# Changing a minibinder against a Sphingomonas PqqD family protein

The target, a PqqD family protein from an unclassified Sphingomonas: MTLTRAEGWLVASVSDEILMLNIERGEYVGLNETGAVIWELLETPQTIEQLVASLLTRFEVDAVQATAEVNAFIEQAMQKGMVQQR

The starting design, a 66-residue minibinder: MKLSKERREYYQRQFLRAAEAFREAGLLTDEEAERAKRMIRENPIDGLDKYDFPDDDYRPWKRRRR

Structure prediction before any mutation:
Amino acid sequence: MTLTRAEGWLVASVSDEILMLNIERGEYVGLNETGAVIWELLETPQTIEQLVASLLTRFEVDAVQATAEVNAFIEQAMQKGMVQQR
Amino acid sequence: MKLSKERREYYQRQFLRAAEAFREAGLLTDEEAERAKRMIRENPIDGLDKYDFPDDDYRPWKRRRR
């Protein structure tokens, strides 16, 4: 199961956070520092396992916590049409 | 726990500035930018559990040193 960025989102950075707008969907979303890194990683197709592995190398976080939070982020991102399953 | 009024107003300002920046960069037409600004004003962000990592007390993970 590979995850990709959905189309239609414009992105602006503010400090370590990002702001995202999708005019067609009528949605806008702010991502905190951790969410912004996940979005950066999704510039290329990723699995949940790959996202978790990358976050473990960048952050002082354990695998159980990272896995839980990545799954929660992806679930919400798919509901908002930011991320899609390929 | 909900975002404070101050934080909601802060993010609203940042999103309005972002819409204008997208227009100036040619990523939105004038009409699209105005539509975005209206959307932002009419649909304020009221909580975080829908859009990012959980809860209003979320702390960024500490970055590893190189």

The site has two parts. The target's strands present L10, L19, L21 and the Y28–L31 stretch, with acidic E17 nearby. Its helices and adjoining loops offer E33, T34, L55–V61 and E69. The binder starts with two helices against the strands and its tail across the helical part.

Every structure here is computed, and each binding verdict is a prediction from that model, not a measurement. Each candidate is built on the best design so far, the reference, and its changes carry forward only if predicted binding improves.

## 1. M39→K/K50→Y

What M39→K/K50→Y does to predicted binding is weaken it. Binder M39 lies across target G26, E27 and Y28, whereas lysine reaches only G26, hydrogen bonding to its backbone. The new Y50 meets target G30, but binder I40 loses its backbone hydrogen bond to target Y28. The looser hold on Y28 may outweigh the gains.

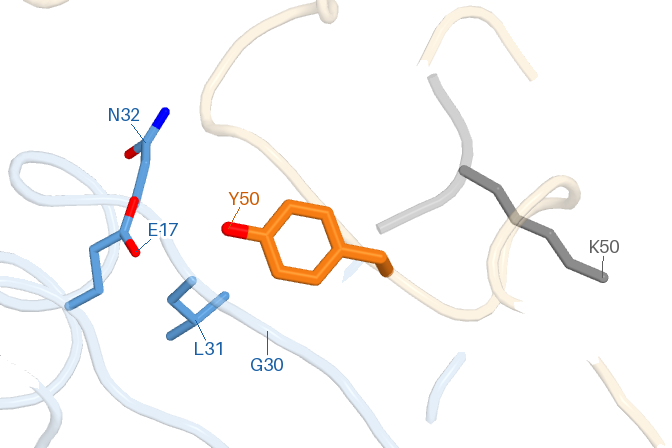
K50→Y near target E17 and G30–N32, with the old binder overlaid on the new pose, the old side chain gray, the new one orange and target residues blue. In every panel, a dashed line is a polar contact in that particular model; the discussion ignores those that don't recur across predictions.

## 2. F15→D/Y51→D

For mutant F15→D/Y51→D, predicted target binding is greatly diminished. In the reference, binder F15 covers target L19 and Y28–G30, and binder Y51 rests against target V29 and K80. Neither aspartate can be placed reliably. Putting charges against largely nonpolar surfaces is the likely problem, though the two effects can't be separated.

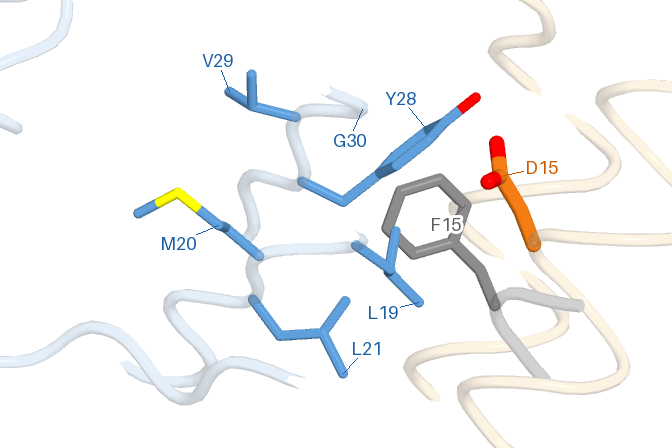
F15→D with target L19–L21 and Y28–G30.

## 3. A18→V/I40→W

Here's the takeaway for A18→V/I40→W: modelled binding deteriorates sharply. Valine settles against target A12, and tryptophan still touches target Y28, but the backbone hydrogen bond to Y28 disappears. Binder F15 also loses target G30, and binder L27 loses target L10, which suggests that the added bulk shifts the helices.

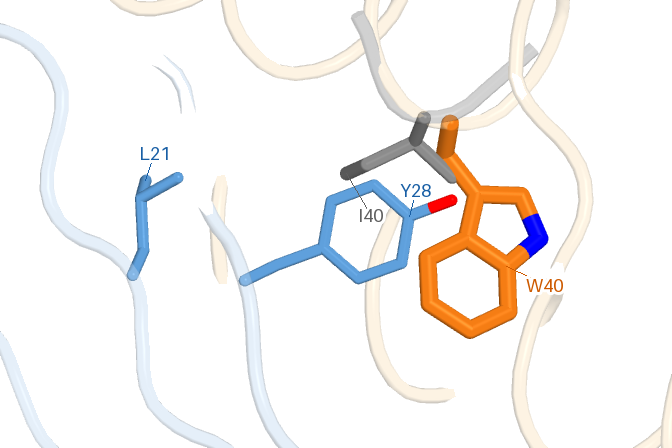
I40→W beside target L21 and Y28.

## 4. D52→F/P54→D

Under the D52→F/P54→D variant, interaction with the target is predicted to be essentially unaffected. Binder D52 only grazes the surface, while phenylalanine contacts target V29–L31, F73, Q76 and M82 and pairs its backbone with N32. Unlike the proline, binder D54 hydrogen bonds to target N32, but it sits near target E17. That repulsion may cancel the extra packing.

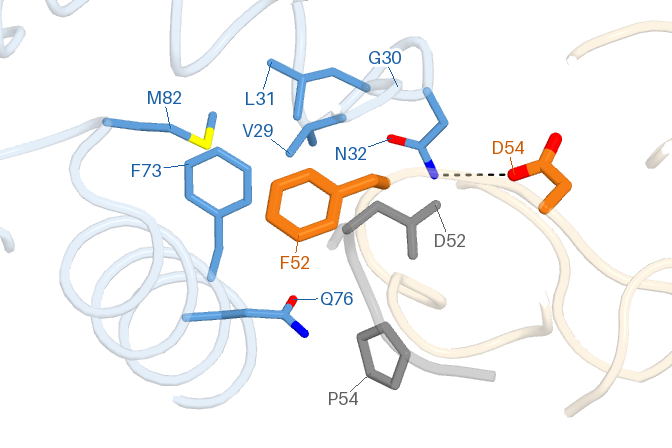
D52→F/P54→D with target V29–N32, F73, Q76 and M82.

## 5. Y11→K/R63→Q

After Y11→K/R63→Q, the binder is expected to bind more loosely. Position 11 trades packing and a hydrogen bond with target E17 for a salt bridge. Position 63 stays against target F59 but gives up its packing and salt bridge with E33. Either change could be responsible.

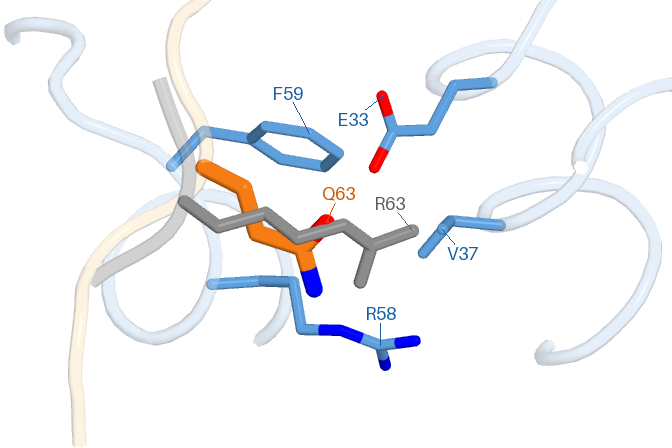
R63→Q with target E33, V37, R58 and F59.

## 6. D52→S/K62→H

What D52→S/K62→H does to computed binding is leave it about as is. Position 52 remains marginal. Histidine loses the lysine's packing against target E60 but keeps the hydrogen bond between their backbones, which may explain the tolerance.

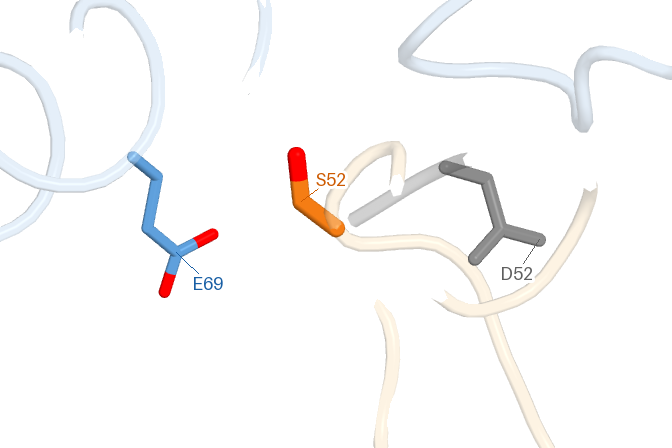
D52→S with target E69, the old binder overlaid on the new pose.

## 7. L27→Y/K62→Y

For mutant L27→Y/K62→Y, modelled target binding is diminished. Position 27 still contacts target L10. Binder Y62 leaves target E60 for T34 and F59, giving up the backbone bond. Although binder F53 gains target L19, binder W61 loses target L55 and binder R64 loses target L56 and T57. A displaced tail is a plausible cause.

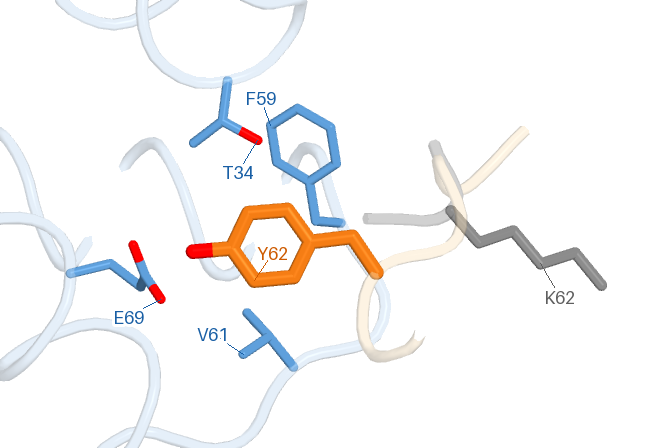
K62→Y with target T34, F59, V61 and E69, the old binder overlaid on the new pose.

## 8. F15→W/F53→I

Here's the takeaway for F15→W/F53→I: predicted binding deteriorates. Tryptophan adds target M20 and L21 but loses G30, and binder M39 slips off target E27. Isoleucine hardly reaches the target, where phenylalanine touches T34, I38 and E69. The cost could come from the larger ring, the vacated patch or both.

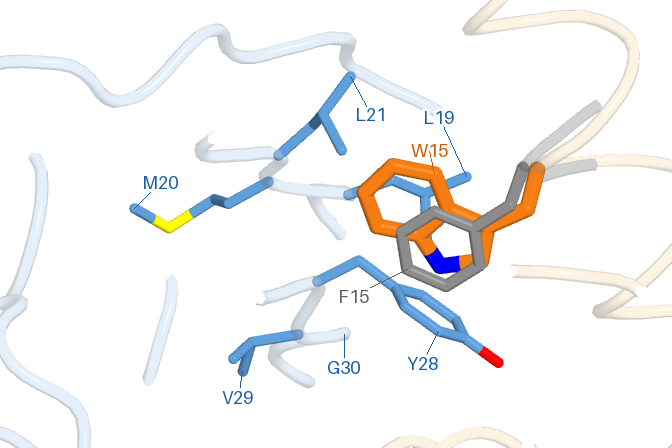
F15→W against target L19–L21 and Y28–G30.

## 9. D52→F/W61→Y

Under the D52→F/W61→Y variant, the modelled interaction is largely unaffected. Binder F52 gains packing with target L31, Q76, K80 and M82, while binder F15 loses target G30. Tyrosine at 61 gives up target T34, L55 and A66, keeps F59, V61 and E69, and adds a hydrogen bond to Q65. A smaller aromatic seems tolerable there, at least alongside F52.

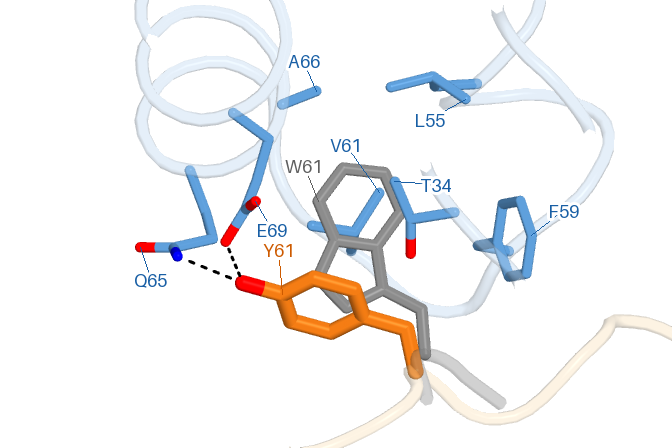
W61→Y among target T34, L55, F59, V61, Q65, A66 and E69.

## 10. Q14→R/R64→E

After Q14→R/R64→E, the binder is predicted to bind far more loosely. Binder R64 lies along target T57–E60 and hydrogen bonds to the backbones of L56, R58 and F59. Glutamate retains only contact with E60. Its side chain cannot donate hydrogen bonds to carbonyls, which probably contributes. The new R14 may share the blame: it reaches target V14, but nearby binder Y11 loses its hydrogen bond to target E17.

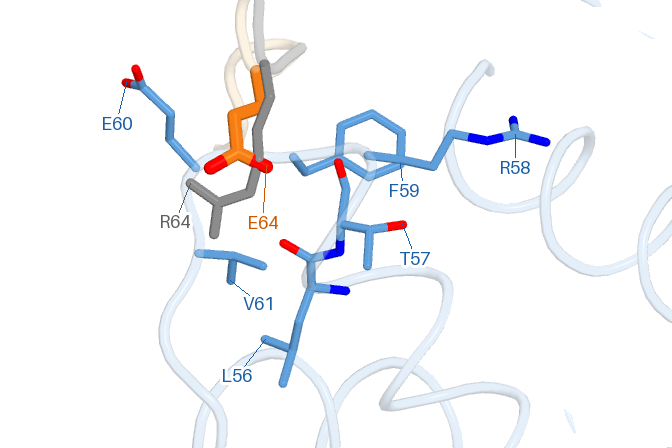
R64→E along target L56–V61.

## 11. Y11→F/L27→M

What Y11→F/L27→M does to predicted binding is weaken it greatly. Phenylalanine touches target E17 and L19 but lacks the hydroxyl that bonds to E17, and methionine nearly loses the leucine's contact with target L10. A new salt bridge from binder R7 to target E17 doesn't rescue the design. These modest contact losses don't fully explain so large a drop.

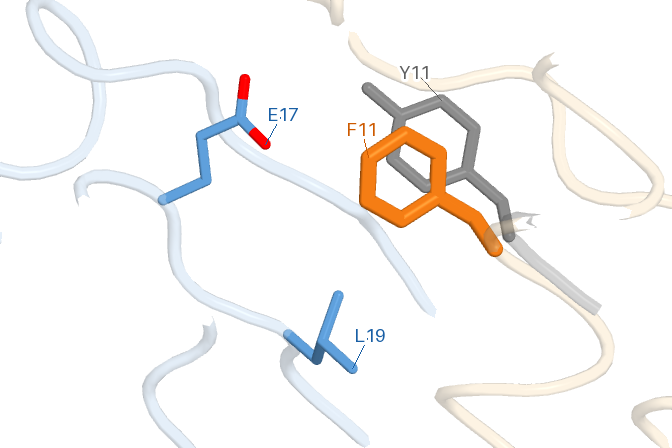
Y11→F beside target E17 and L19.

## 12. I45→V/G47→V

For mutant I45→V/G47→V, predicted target binding is enhanced, and this becomes the reference. Binder V45 keeps the contact with target Y28 and adds a backbone hydrogen bond to it. Binder V47 rests on target G30, where glycine makes no lasting contact. Valine favors extended backbones, so it may steady this short binder strand. Elsewhere, binder R7 gains a salt bridge to target E17, and binder Y11 gains target L19 and N32.

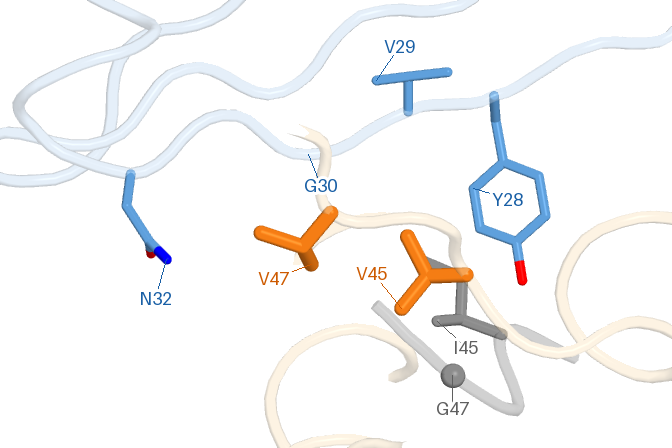
I45→V/G47→V with target Y28, V29, G30 and N32.

## 13. K50→P/R64→K

Here's the takeaway for K50→P/R64→K: computed binding holds roughly steady. Proline adds contact with target E69 and F73, while binder Y11, L48 and D49 lose some interactions. Lysine at 64 keeps the hydrogen bonds to target L56 and R58, though not F59. A long, positive donor apparently does much of arginine's job.

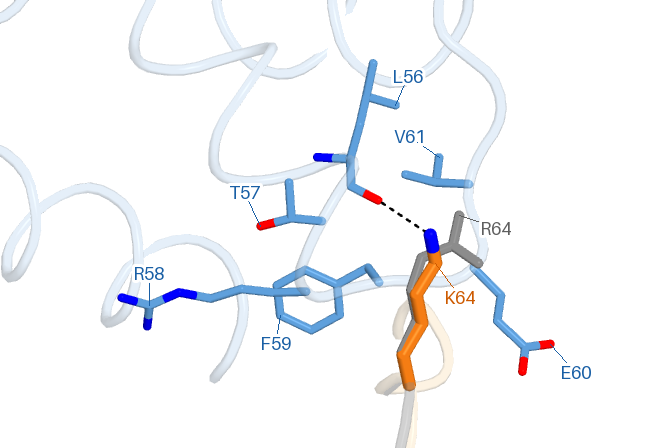
R64→K along target L56–V61.

## 14. A18→M/D49→G

Under the A18→M/D49→G variant, interaction with the target is predicted to be favored, making this the new reference. Methionine spans target L10–A12 and L19, a patch alanine scarcely reaches, although binder F22 loses target V11 and L21. Glycine surrenders the aspartate's hydrogen bonds to target N32, T34 and G35, but binder L48 and K50 gain backbone bonds to target N32. Better filling, a more pliable backbone or both could explain the gain.

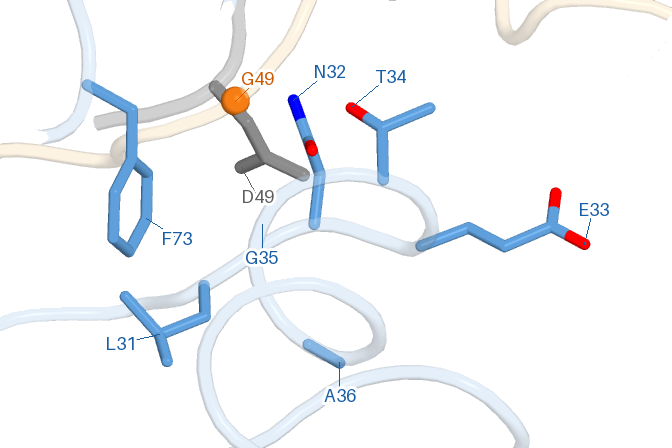
D49→G with target L31–A36 and F73.

## 15. K50→P/R63→L

After K50→P/R63→L, the binder is expected to bind much as before. Proline keeps the backbone bond to target N32, loses the one to T34 and adds contact with I38. Leucine stays on target F59, dropping both the salt bridge to target E33 and the like-charge approach to target R58. Those effects may offset each other.

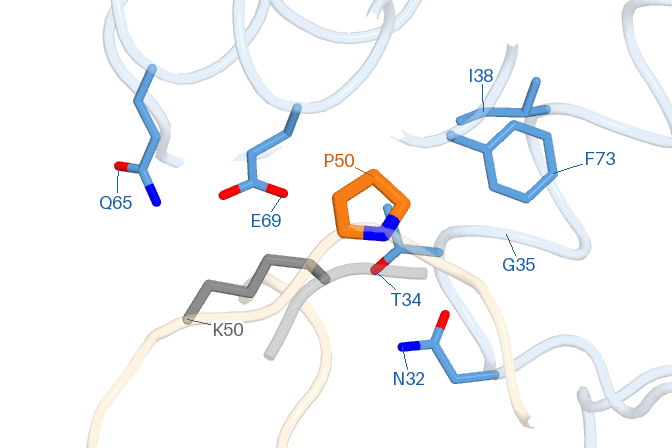
K50→P with target N32, T34, G35, I38, Q65, E69 and F73.

## 16. I40→V/V47→D

What I40→V/V47→D does to modelled binding is weaken it severely. Valine at 40 still touches target Y28 but loses the backbone bond to it. Aspartate at 47 leaves target G30 and N32, and binder L48 and K50 lose their backbone bonds to target N32. The strand pairing seems to fray, and scattered gains elsewhere don't compensate.

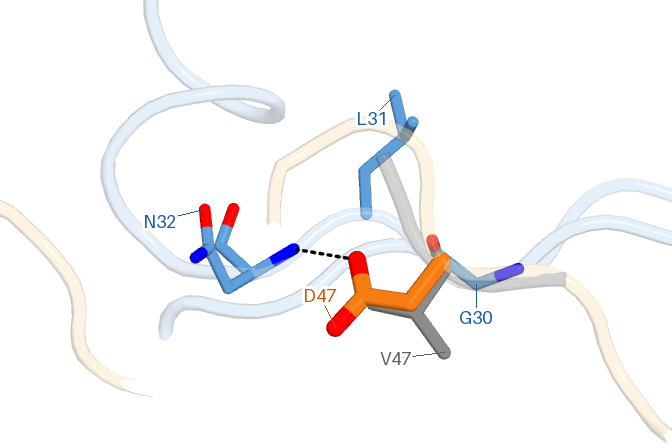
V47→D beside target G30, L31 and N32.

## 17. P44→Y/Y58→R

For mutant P44→Y/Y58→R, predicted target binding is roughly preserved, so the reference stays. Either residue at 44 merely brushes target Y28. Arginine at binder position 58 loses the tyrosine's contacts with target N32 and E33, while binder V45 gains target V29. Both changed positions appear peripheral.

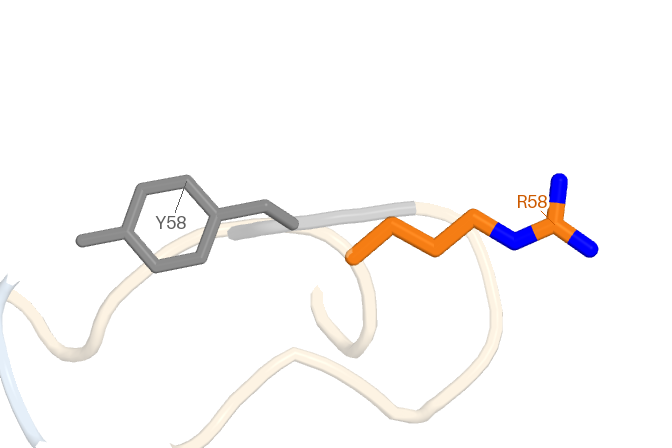
Y58→R with the old binder overlaid on the new pose and no target residue close enough to draw.

## The resulting design

The best design by predicted binding is candidate 14, which carries A18→M/I45→V/G47→V/D49→G relative to the start.

Its sequence: MKLSKERREYYQRQFLRMAEAFREAGLLTDEEAERAKRMIRENPVDVLGKYDFPDDDYRPWKRRRR

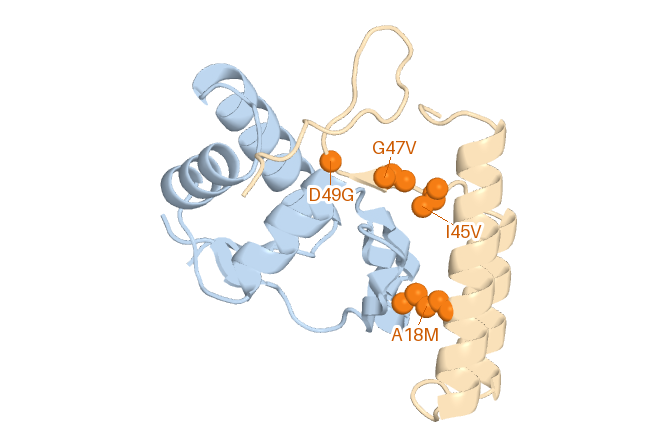
The whole final complex, with the target pale blue, the binder pale orange and side chains that differ from the start as orange spheres.

## What this target wants

The predictions favor a short binder strand paired with target G30–N32, with binder L48 nestled against target V29, L31, F73 and M82. Valines at binder 45 and 47 and glycine at 49 suit this arrangement, although the improvements come in pairs and no single change can take the credit.

On the binder's helices, they favor nonpolar side chains that fit closely: F15 and M18 over the target's strands, and M39 and I40 against target Y28. Binder Y11 offers both a ring and a hydrogen bond to target E17. In the tail, they favor an aromatic at 61, a backbone bond from 62 to target E60, and arginine or lysine at 64. The salt bridge from binder R63 looks dispensable.

Judging from the paired changes, the models argue against acids at binder 15, 47, 51 and 64, tryptophan at 15 or 40, and replacing Y11 or L27. Every candidate that loses the backbone bond from binder 40 to target Y28 is also predicted to bind worse, so keep that bond in place when adding new contacts.